Design review of a nanobody against bacterial ribosome hibernation promoting factor

The target was bacterial ribosome hibernation promoting factor, with this sequence: MQIKISTRHGHLNEEHQEHIREKAGKLLHFFQRIMMIEVLVDLQNDEKLVEFLVSAEHKHDFVASDRNKDLHAAIDLVLAKLEMQIRKYKEKVQDHRRTPTRGDGDSAPSVDETGGS

The starting nanobody, numbered sequentially along its chain, was: QGQLVESGGGLVQPGGSLRLSCADAGSTSNFFLAGWYRQAPGKERELVARIIGSSRIEYADFVKGRFTISRDNAKSTLYLQMNSLKPEDTAMYYCAKLRGGIGGIEIDYWGQGTRVTVSA

A model of the two together, with the target as the first chain:
């Protein structure tokens, strides 16, 4: 997994960059299929804009943004949005596997472990 | 909320070229997630091309190879270079800024549109 951080209208010190990498890296706990995370931080206004692009296998992307005067708070708000998107996606994938299987051949065996994907 | 203004549309002969530009009048926009859409008379608005993050670009199947999307974040400008234009490319072309919502990538806001007409 690769993490790329971009900054507009300012500069992030090393401490802030490491904090972002640490927080972004925790997204793997929620979804192991993440391949890359891109982070944009825009410092132009009193409220910092934070945008995350999370790229997963099979071209599935999760994208969230938020603003806050406190950079750490903006990041946490974005992560919360990403977690919700990832959970909803995982539920759809799990539900698809449990749906009647005449469409793609999943009917022959039961997948004992289920939810494993 | 930004204000996106498209320009560069016009009347062109088949086989011709146009370059569309989209500027954010608010001057604070970045085009981290942005795209071009079009709407022909009587049809739904459809994706032409979009940029996702720093380097990912997606084109609709019908425009692949003829159109090129690009941006200049220092100038807050999004571009669409259109080559080998065909009469079926006649439409209103809209710039859009995109955002991440709960359901995935969605439109944040639209530009006003610029008309492209391709006819002999």
């Amino acid at each position: 997994m690769q993490i790329k951080i971009s900054t507009r209208h300012g500069h992030l010190n090393e401490e802030h960059q490491e904090h972002i990498r640490e927080k972004a890296g925790k997204l793997l706990h929620f979804f192991q299929r993440i391949m890359m995370i891109e982070v944009l931080v825009d410092l132009q206004n009193d409220e910092k804009l934070v945008e995350f692009l999370v790229s997963a296998e099979h071209k599935h992307d999760f994208v969230a943004s938020d603003r806050n005067k406190d950079l750490h708070a903006a990041i946490d708000l974005v992560l919360a949005k990403l977690e919700m998107q990832i959970r909803k996606y995982k539920e759809k994938v799990q539900d698809h596997r449990r749906t009647p299987t005449r469409g793609d051949g999943d009917s022959a065996p039961s997948v004992d472990e289920t939810g494993g994907s | 909320q930004g204000q996106l203004v498209e320009s560069g549309g016009g009347l062109v002969q088949p086989g011709g070229s146009l370059r569309l530009s989209c500027a954010d009048a608010g001057s604070t926009s970045n085009f981290f997630l942005a795209g071009w859409y079009r709407q022909a008379p009587g049809k739904e608005r459809e994706l032409v091309a979009r940029i996702i993050g720093s380097s990912r670009i997606e084109y609709a199947d019908f425009v692949k190879g003829r159109f090129t999307i690009s941006r200049d974040n220092a100038k807050s400008t999004l571009y669409l270079q259109m080559n080998s234009l065909k009469p079926e490319d006649t439409a209103m072309y809209y710039c859009a800024k995109l955002r991440g919502g709960i359901g995935g990538i969605e439109i944040d806001y639209w530009g006003q549109g610029t008309r492209v007409t391709v006819s002999a």

All structures and binding outcomes described here were computed predictions, and none was measured in an experiment.

The first step was G100A in the binder's CDR3, which made the nanobody a poorer predicted binder than the starting design. Gly100 had only grazed the target's Val63, Ala64 and Gln85, yet with alanine there the model could not place the binder with confidence. Glycine takes up little room and allows backbone angles that other residues resist, and the added methyl group may have interfered with either property. The starting design remained the running best.

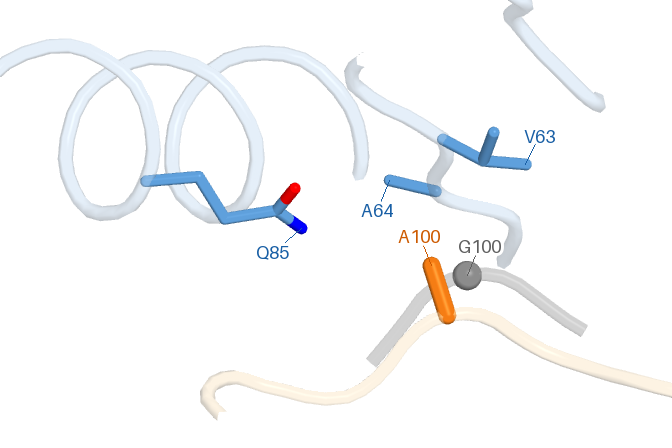
G100A beside target Val63, Ala64 and Gln85, with the old side chain in gray, the new one in orange and target residues in blue. Each close-up shows one of several predicted models, with close polar atoms joined by dashes; some don't hold up in repeat predictions, and the text doesn't count them.

According to the structural model, L33N in CDR1 decreased binding to the target. The binder's Leu33 had rested against the target's Val63, a hydrophobic residue on a strand, and the asparagine variant had no reliable docking arrangement. A shorter, polar amide probably made a poor partner for that valine. Leucine was retained.

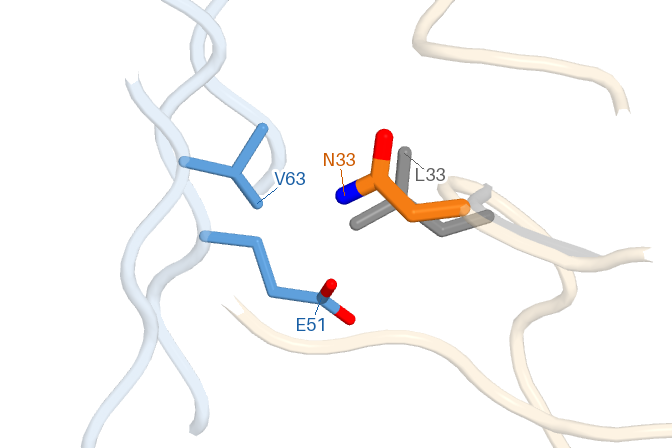
L33N with target Glu51 and Val63.

After E58N in CDR2, predicted binding moved sharply upward from the running best. Neither glutamate nor asparagine at this position held a lasting contact with the target, but the binder shifted and its Lys97 gained a salt bridge to the target's Glu51. The effect therefore seemed indirect. Removing a negative charge may have eased the approach to a target face that carried Glu38, Glu51 and Asp61. E58N was carried forward in the new running best.

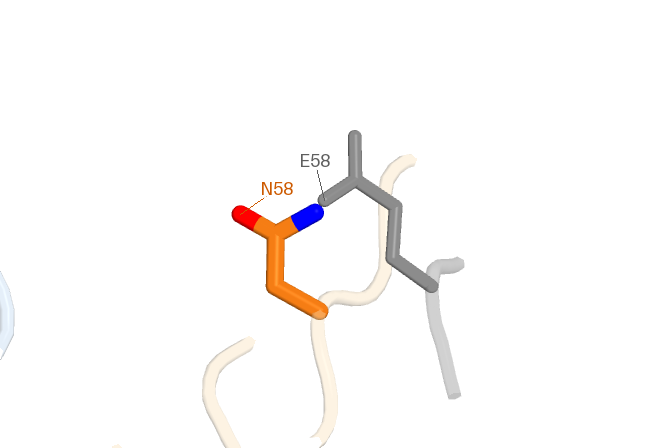
E58N, with no target residue near enough to be drawn.

The next step was G104A in CDR3, and its computed consequence for complex formation was a large loss. The binder's Gly104 had made only glancing contact with the target's Gln85, and the alanine variant could not be docked convincingly. With so little contact at stake, the loop probably depended on glycine for its shape or for a close approach to the target. The mutation was dropped.

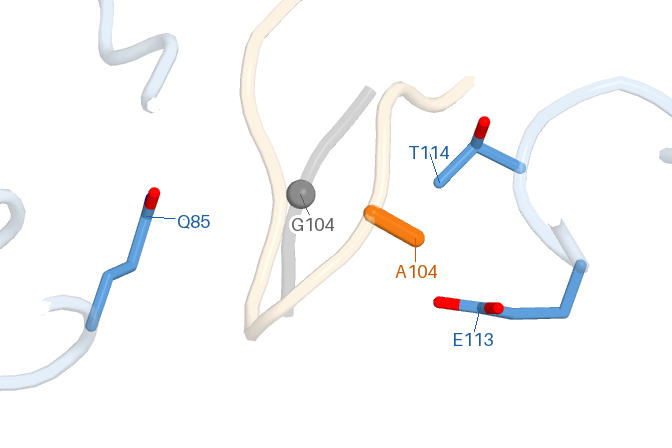
G104A laid onto the earlier design's pose, with target Gln85, Glu113 and Thr114.

The F32V mutation in CDR1 severely compromised predicted affinity. The binder's Phe32 had lain across the target's Glu38, Leu40, Glu51 and Leu53, a patch of sheet where a flat ring could cover both the leucines and the carbon stems of the glutamates. With valine, no dependable complex emerged. Although hydrophobic, valine was probably too short to span this patch, and Phe32 stayed.

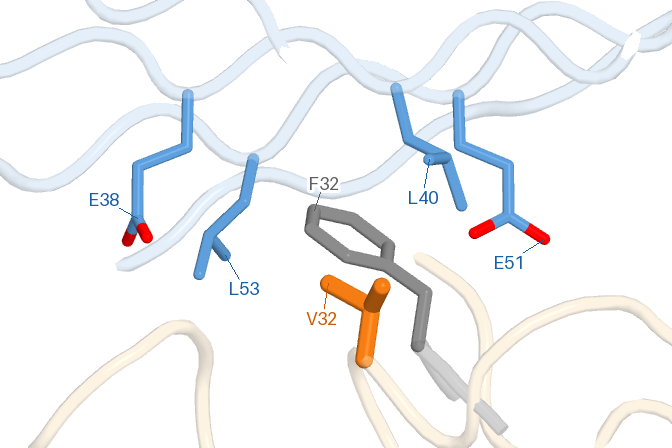
F32V with target Glu38, Leu40, Glu51 and Leu53.

Judged against the running best, I107F in CDR3 conferred diminished binding in the model. The binder's Ile107 had no consistent contact with the target, and the larger aromatic side chain found none either. The contacts did not explain the decline, and the mutation was set aside.

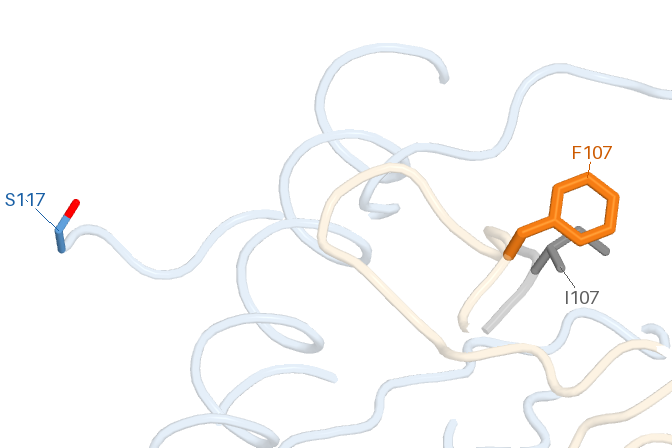
I107F with target Ser117.

Relative to the running best, R99P in CDR3 made the nanobody a far poorer predicted binder. Arg99 had only brushed the target's Glu51 and Ser65, but the proline variant had no well-defined position on the target. Proline restricts the backbone and removes its amide hydrogen, so a distorted loop seemed a likelier cause than the loss of those light contacts. Arginine was kept.

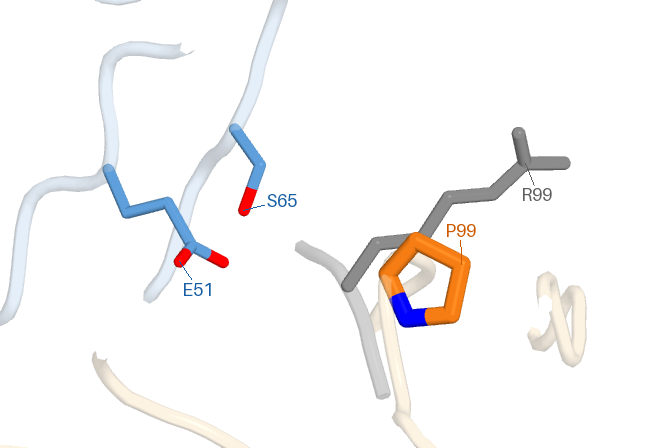
R99P laid onto the earlier design's pose, with target Glu51 and Ser65.

According to the model, D108P in CDR3 greatly decreased binding. The binder's Asp108 had formed a salt bridge with the target's Arg67, and after the mutation the placement of the binder became uncertain. Proline both removed the negative charge that paired with the arginine and constrained the backbone near the base of the loop. This step could not separate the two effects, and Asp108 was retained.

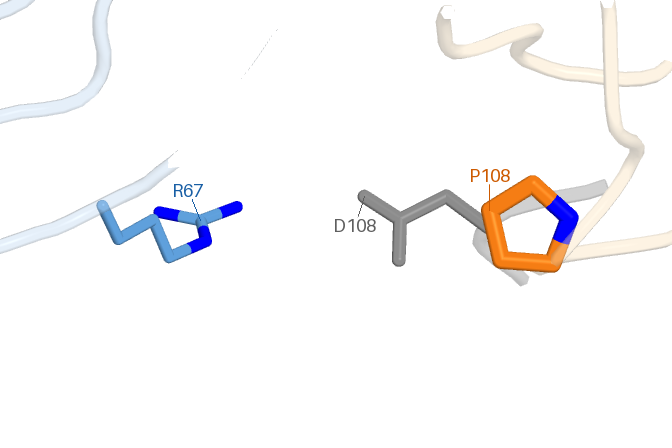
D108P with target Arg67.

With R50K in CDR2, computed binding moved steeply downward. The mutation preserved the positive charge, and neither residue touched the target steadily. Even so, the binder changed position, so that its Thr28 left the target's Gln44 and its Lys97 lost the salt bridge to the target's Glu51. Arginine's broad guanidinium group may have supported the binding loops in a way that lysine could not. The running best was unchanged.

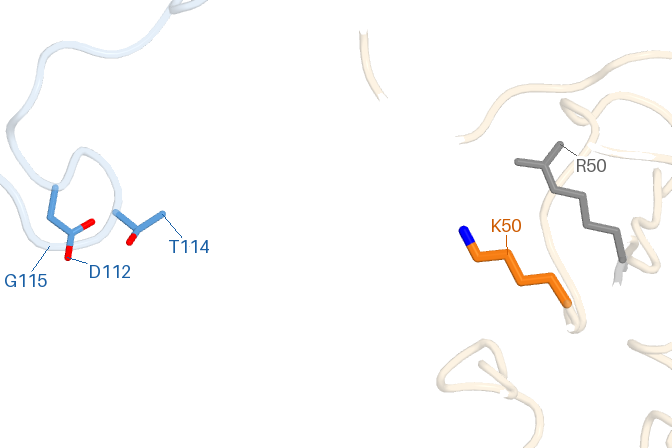
R50K with target Asp112, Thr114 and Gly115.

The following step, F32Y in CDR1, brought a large predicted loss in complex formation. Where the binder's Phe32 had covered the target's Glu38, Leu40, Glu51 and Leu53, tyrosine kept only Leu40. The binder shifted, its Thr28 and Asn30 came away from the target's Gln44 and Leu40 respectively, and its Lys97 no longer paired with the target's Glu51. The added hydroxyl was probably hard to fit or to bury there. Taken with F32V, this suggested a site closely matched to phenylalanine, which was kept.

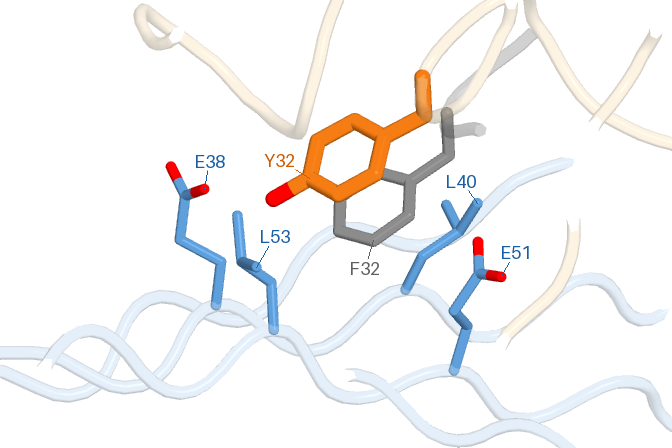
F32Y with target Glu38, Leu40, Glu51 and Leu53.

The L98I mutation in CDR3 compromised modelled affinity. Leucine and isoleucine alike just skimmed the target's Glu51. Elsewhere, the binder's Thr28 gained a backbone hydrogen bond to the target's Arg8 and a hydrogen bond to the neighbouring His9, while the binder's Arg56 settled against the target's Asp61. These additions did not account for the decline, and they showed that a variant could gain contacts and still fare worse. Leu98 stayed.

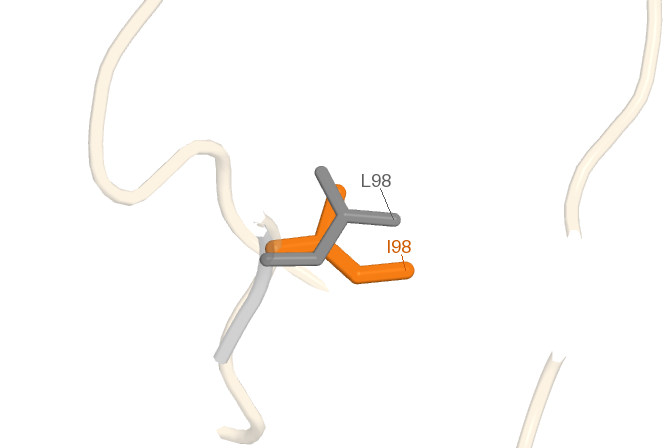
L98I, with no target residue close enough to be shown.

Against the running best, L33F in CDR1 conferred improved predicted binding. The binder's Leu33 had by then been touching the target's Glu51 and Val63, and phenylalanine kept both while also reaching Leu53. The binder shifted, and its Phe32 gave up its own contact with that leucine. The binder's Arg56 gained a hydrogen bond to the target's Ser55, and binder residues Asn73 and Ile102 gained backbone hydrogen bonds to the target's Arg8 and Gln85 respectively. Read alongside L33N, the result suggested that this part of the sheet rewarded broad hydrophobic cover, although the new hydrogen bonds may also have helped. L33F joined E58N in the running best.

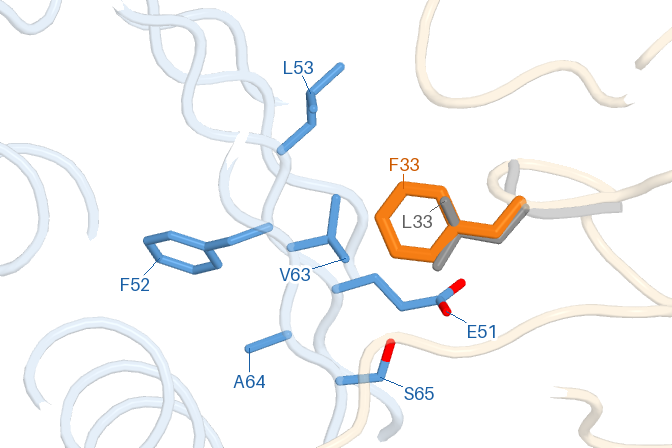
L33F with target Glu51, Phe52, Leu53, Val63, Ala64 and Ser65.

Relative to that design, N30H in CDR1 made the nanobody a much poorer binder in the prediction. Asn30 had sat against the target's Leu40 and formed a hydrogen bond with its Asp42. Histidine touched the target's Leu40, Asp42 and Leu49 but did not make that bond, and the binder's Ser76 also lost its hydrogen bond to the target's Arg8. A compact amide placed to meet the aspartate apparently served better than the wider contact of a ring. Asn30 was retained.

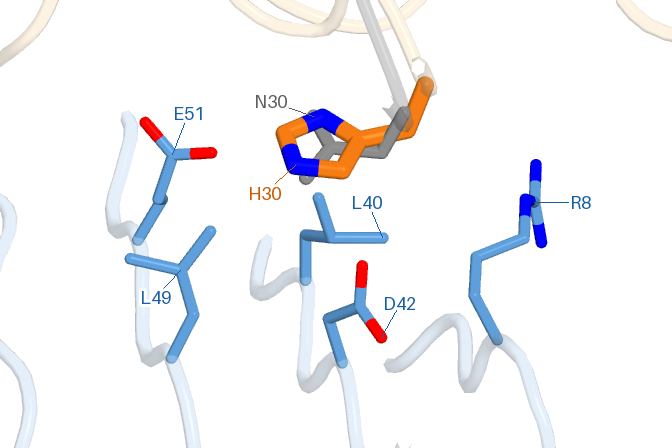
N30H with target Arg8, Leu40, Asp42, Leu49 and Glu51.

In the structural model, G104L in CDR3 greatly decreased binding. The binder's Gly104 had lain at the edge of contact with the target's Val63 and Gln85, and leucine left the complex without a trustworthy arrangement. Since both alanine and leucine had fared badly, the position probably needed glycine's backbone freedom or had no room for a side chain. The mutation was not kept.

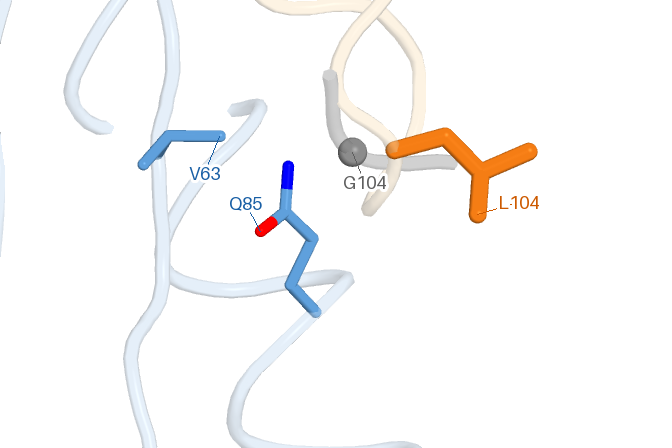
G104L laid onto the earlier design's pose, with target Val63 and Gln85.

After I105D in CDR3, predicted binding fell far below that of the running best. The binder's Ile105 had pressed against the target's Val63, the same valine that binder Phe33 contacted, and the aspartate variant could not be positioned reliably. Placing a carboxylate there would have traded hydrophobic contact for the cost of stripping water from a charge, a plausible reason for the loss. Isoleucine stayed.

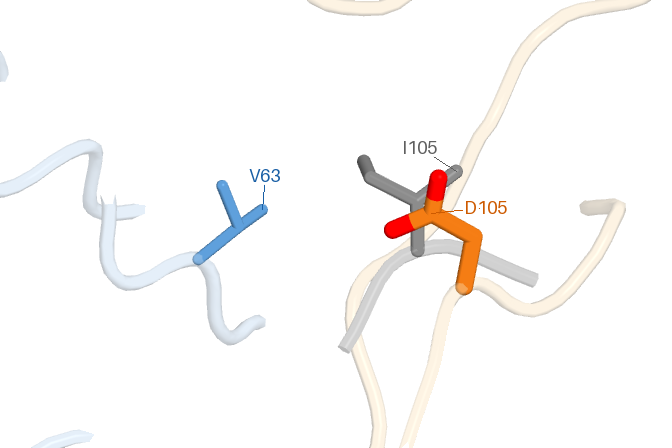
I105D with target Val63.

Next came I52L in CDR2, and its computed consequence for complex formation was a gain. Both side chains lay against the target's Leu53. The binder's Asn73 lost its backbone hydrogen bond to the target's Arg8, and the binder's Ser76 lost its hydrogen bond to the same residue, so the contacts offered no clear explanation. Leucine branches farther from the backbone and may simply have fitted more comfortably. I52L was carried forward with E58N and L33F.

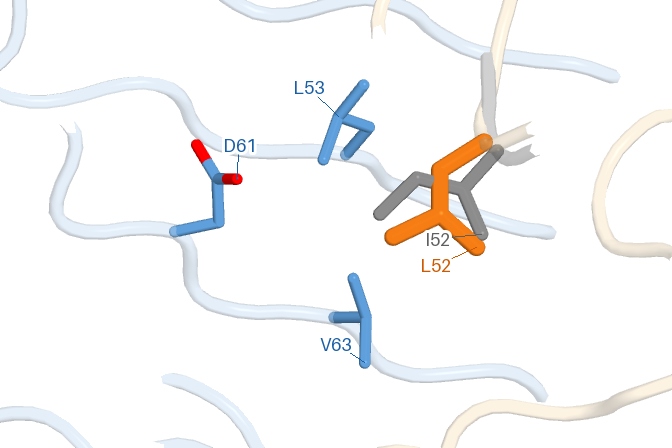
I52L with target Leu53, Asp61 and Val63.

The S29F mutation in CDR1 left predicted affinity about where it was. Neither the binder's Ser29 nor its replacement engaged the target in any sustained way. The aromatic ring presumably added little because it found no target surface to settle on, and the running best kept its serine.

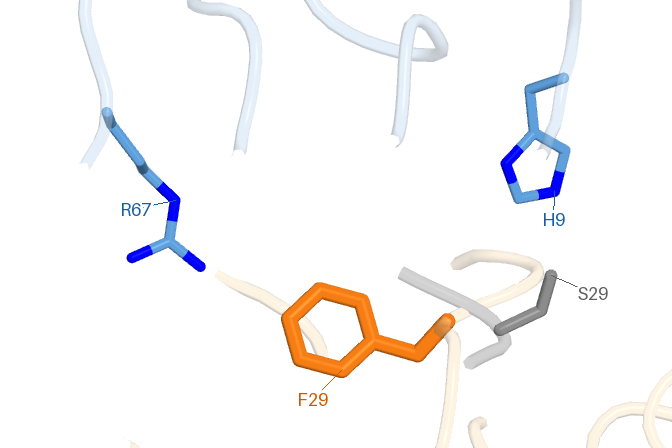
S29F with target His9 and Arg67.

Judged against the running best, G100T in CDR3 conferred greatly diminished binding in the model. In that design, the binder's Gly100 was hydrogen bonded to the target's Ser65, including a bond from backbone to backbone. With threonine, the model found no convincing complex. Such pairing brings two main chains close together, and a branched side chain probably obstructed it or changed the course of the loop. This agreed with the earlier loss from G100A, and glycine was kept.

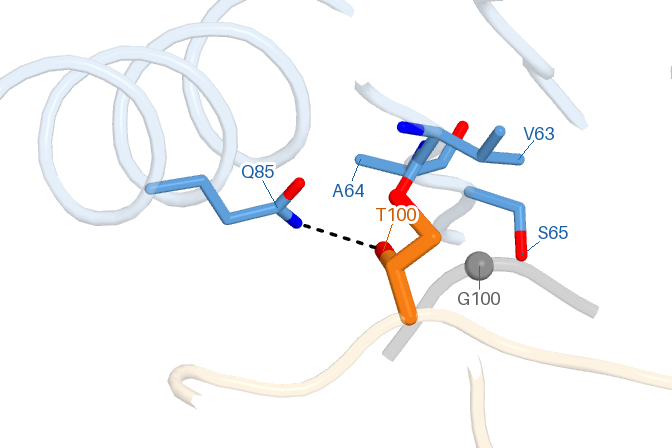
G100T with target Val63, Ala64, Ser65 and Gln85.

The best design overall carried L33F, I52L and E58N. It was predicted to bind far better than the starting nanobody, and its interface was modelled with confidence. Its sequence was: QGQLVESGGGLVQPGGSLRLSCADAGSTSNFFFAGWYRQAPGKERELVARILGSSRINYADFVKGRFTISRDNAKSTLYLQMNSLKPEDTAMYYCAKLRGGIGGIEIDYWGQGTRVTVSA

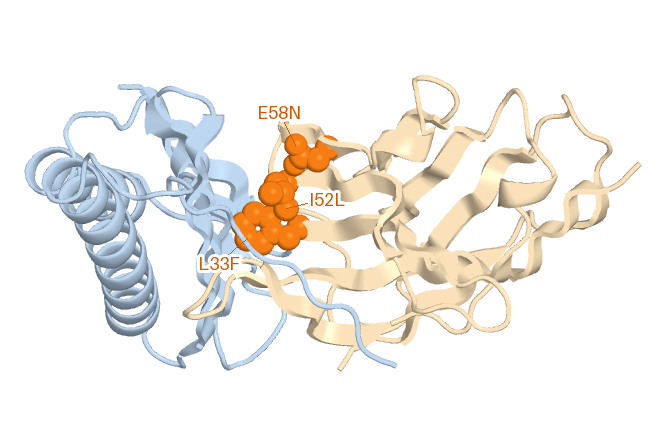
The whole final complex, with the target in pale blue, the binder in pale orange and the side chains changed by L33F, I52L and E58N as orange spheres.

Across the series, the predictions favored hydrophobic cover of the target's sheet at Leu40, Leu53 and Val63, supplied by the binder's Phe32, Phe33, Leu52 and Ile105. The fit was particular. Position 32 preferred phenylalanine to both valine and tyrosine, position 33 preferred phenylalanine to leucine and leucine to asparagine, position 52 preferred leucine to isoleucine, and position 105 preferred isoleucine to a charged aspartate.

Around that patch, the predictions favored polar partners for the target's acidic residues. In the final design, binder Asn30 met target Asp42, Ser54 met Glu38, Arg56 met Asp61 and Lys97 met Glu51, although only Asn30 among these was varied. The binder's Asn73 contacted the target's Arg8. On the target's helix, Gln85 accepted or donated backbone hydrogen bonds with binder Gly101 and Ile102, and Lys81 and Met84 lay against that isoleucine.

The predictions also favored glycine at binder positions 100 and 104, neutral asparagine over glutamate at 58, and keeping Arg50, Leu98 and Ile107 despite their slight or absent target contact. They weighed against proline at binder positions 99 and 108, histidine in place of the amide at 30, and polar or charged replacements for the hydrophobic residues facing the target's Val63.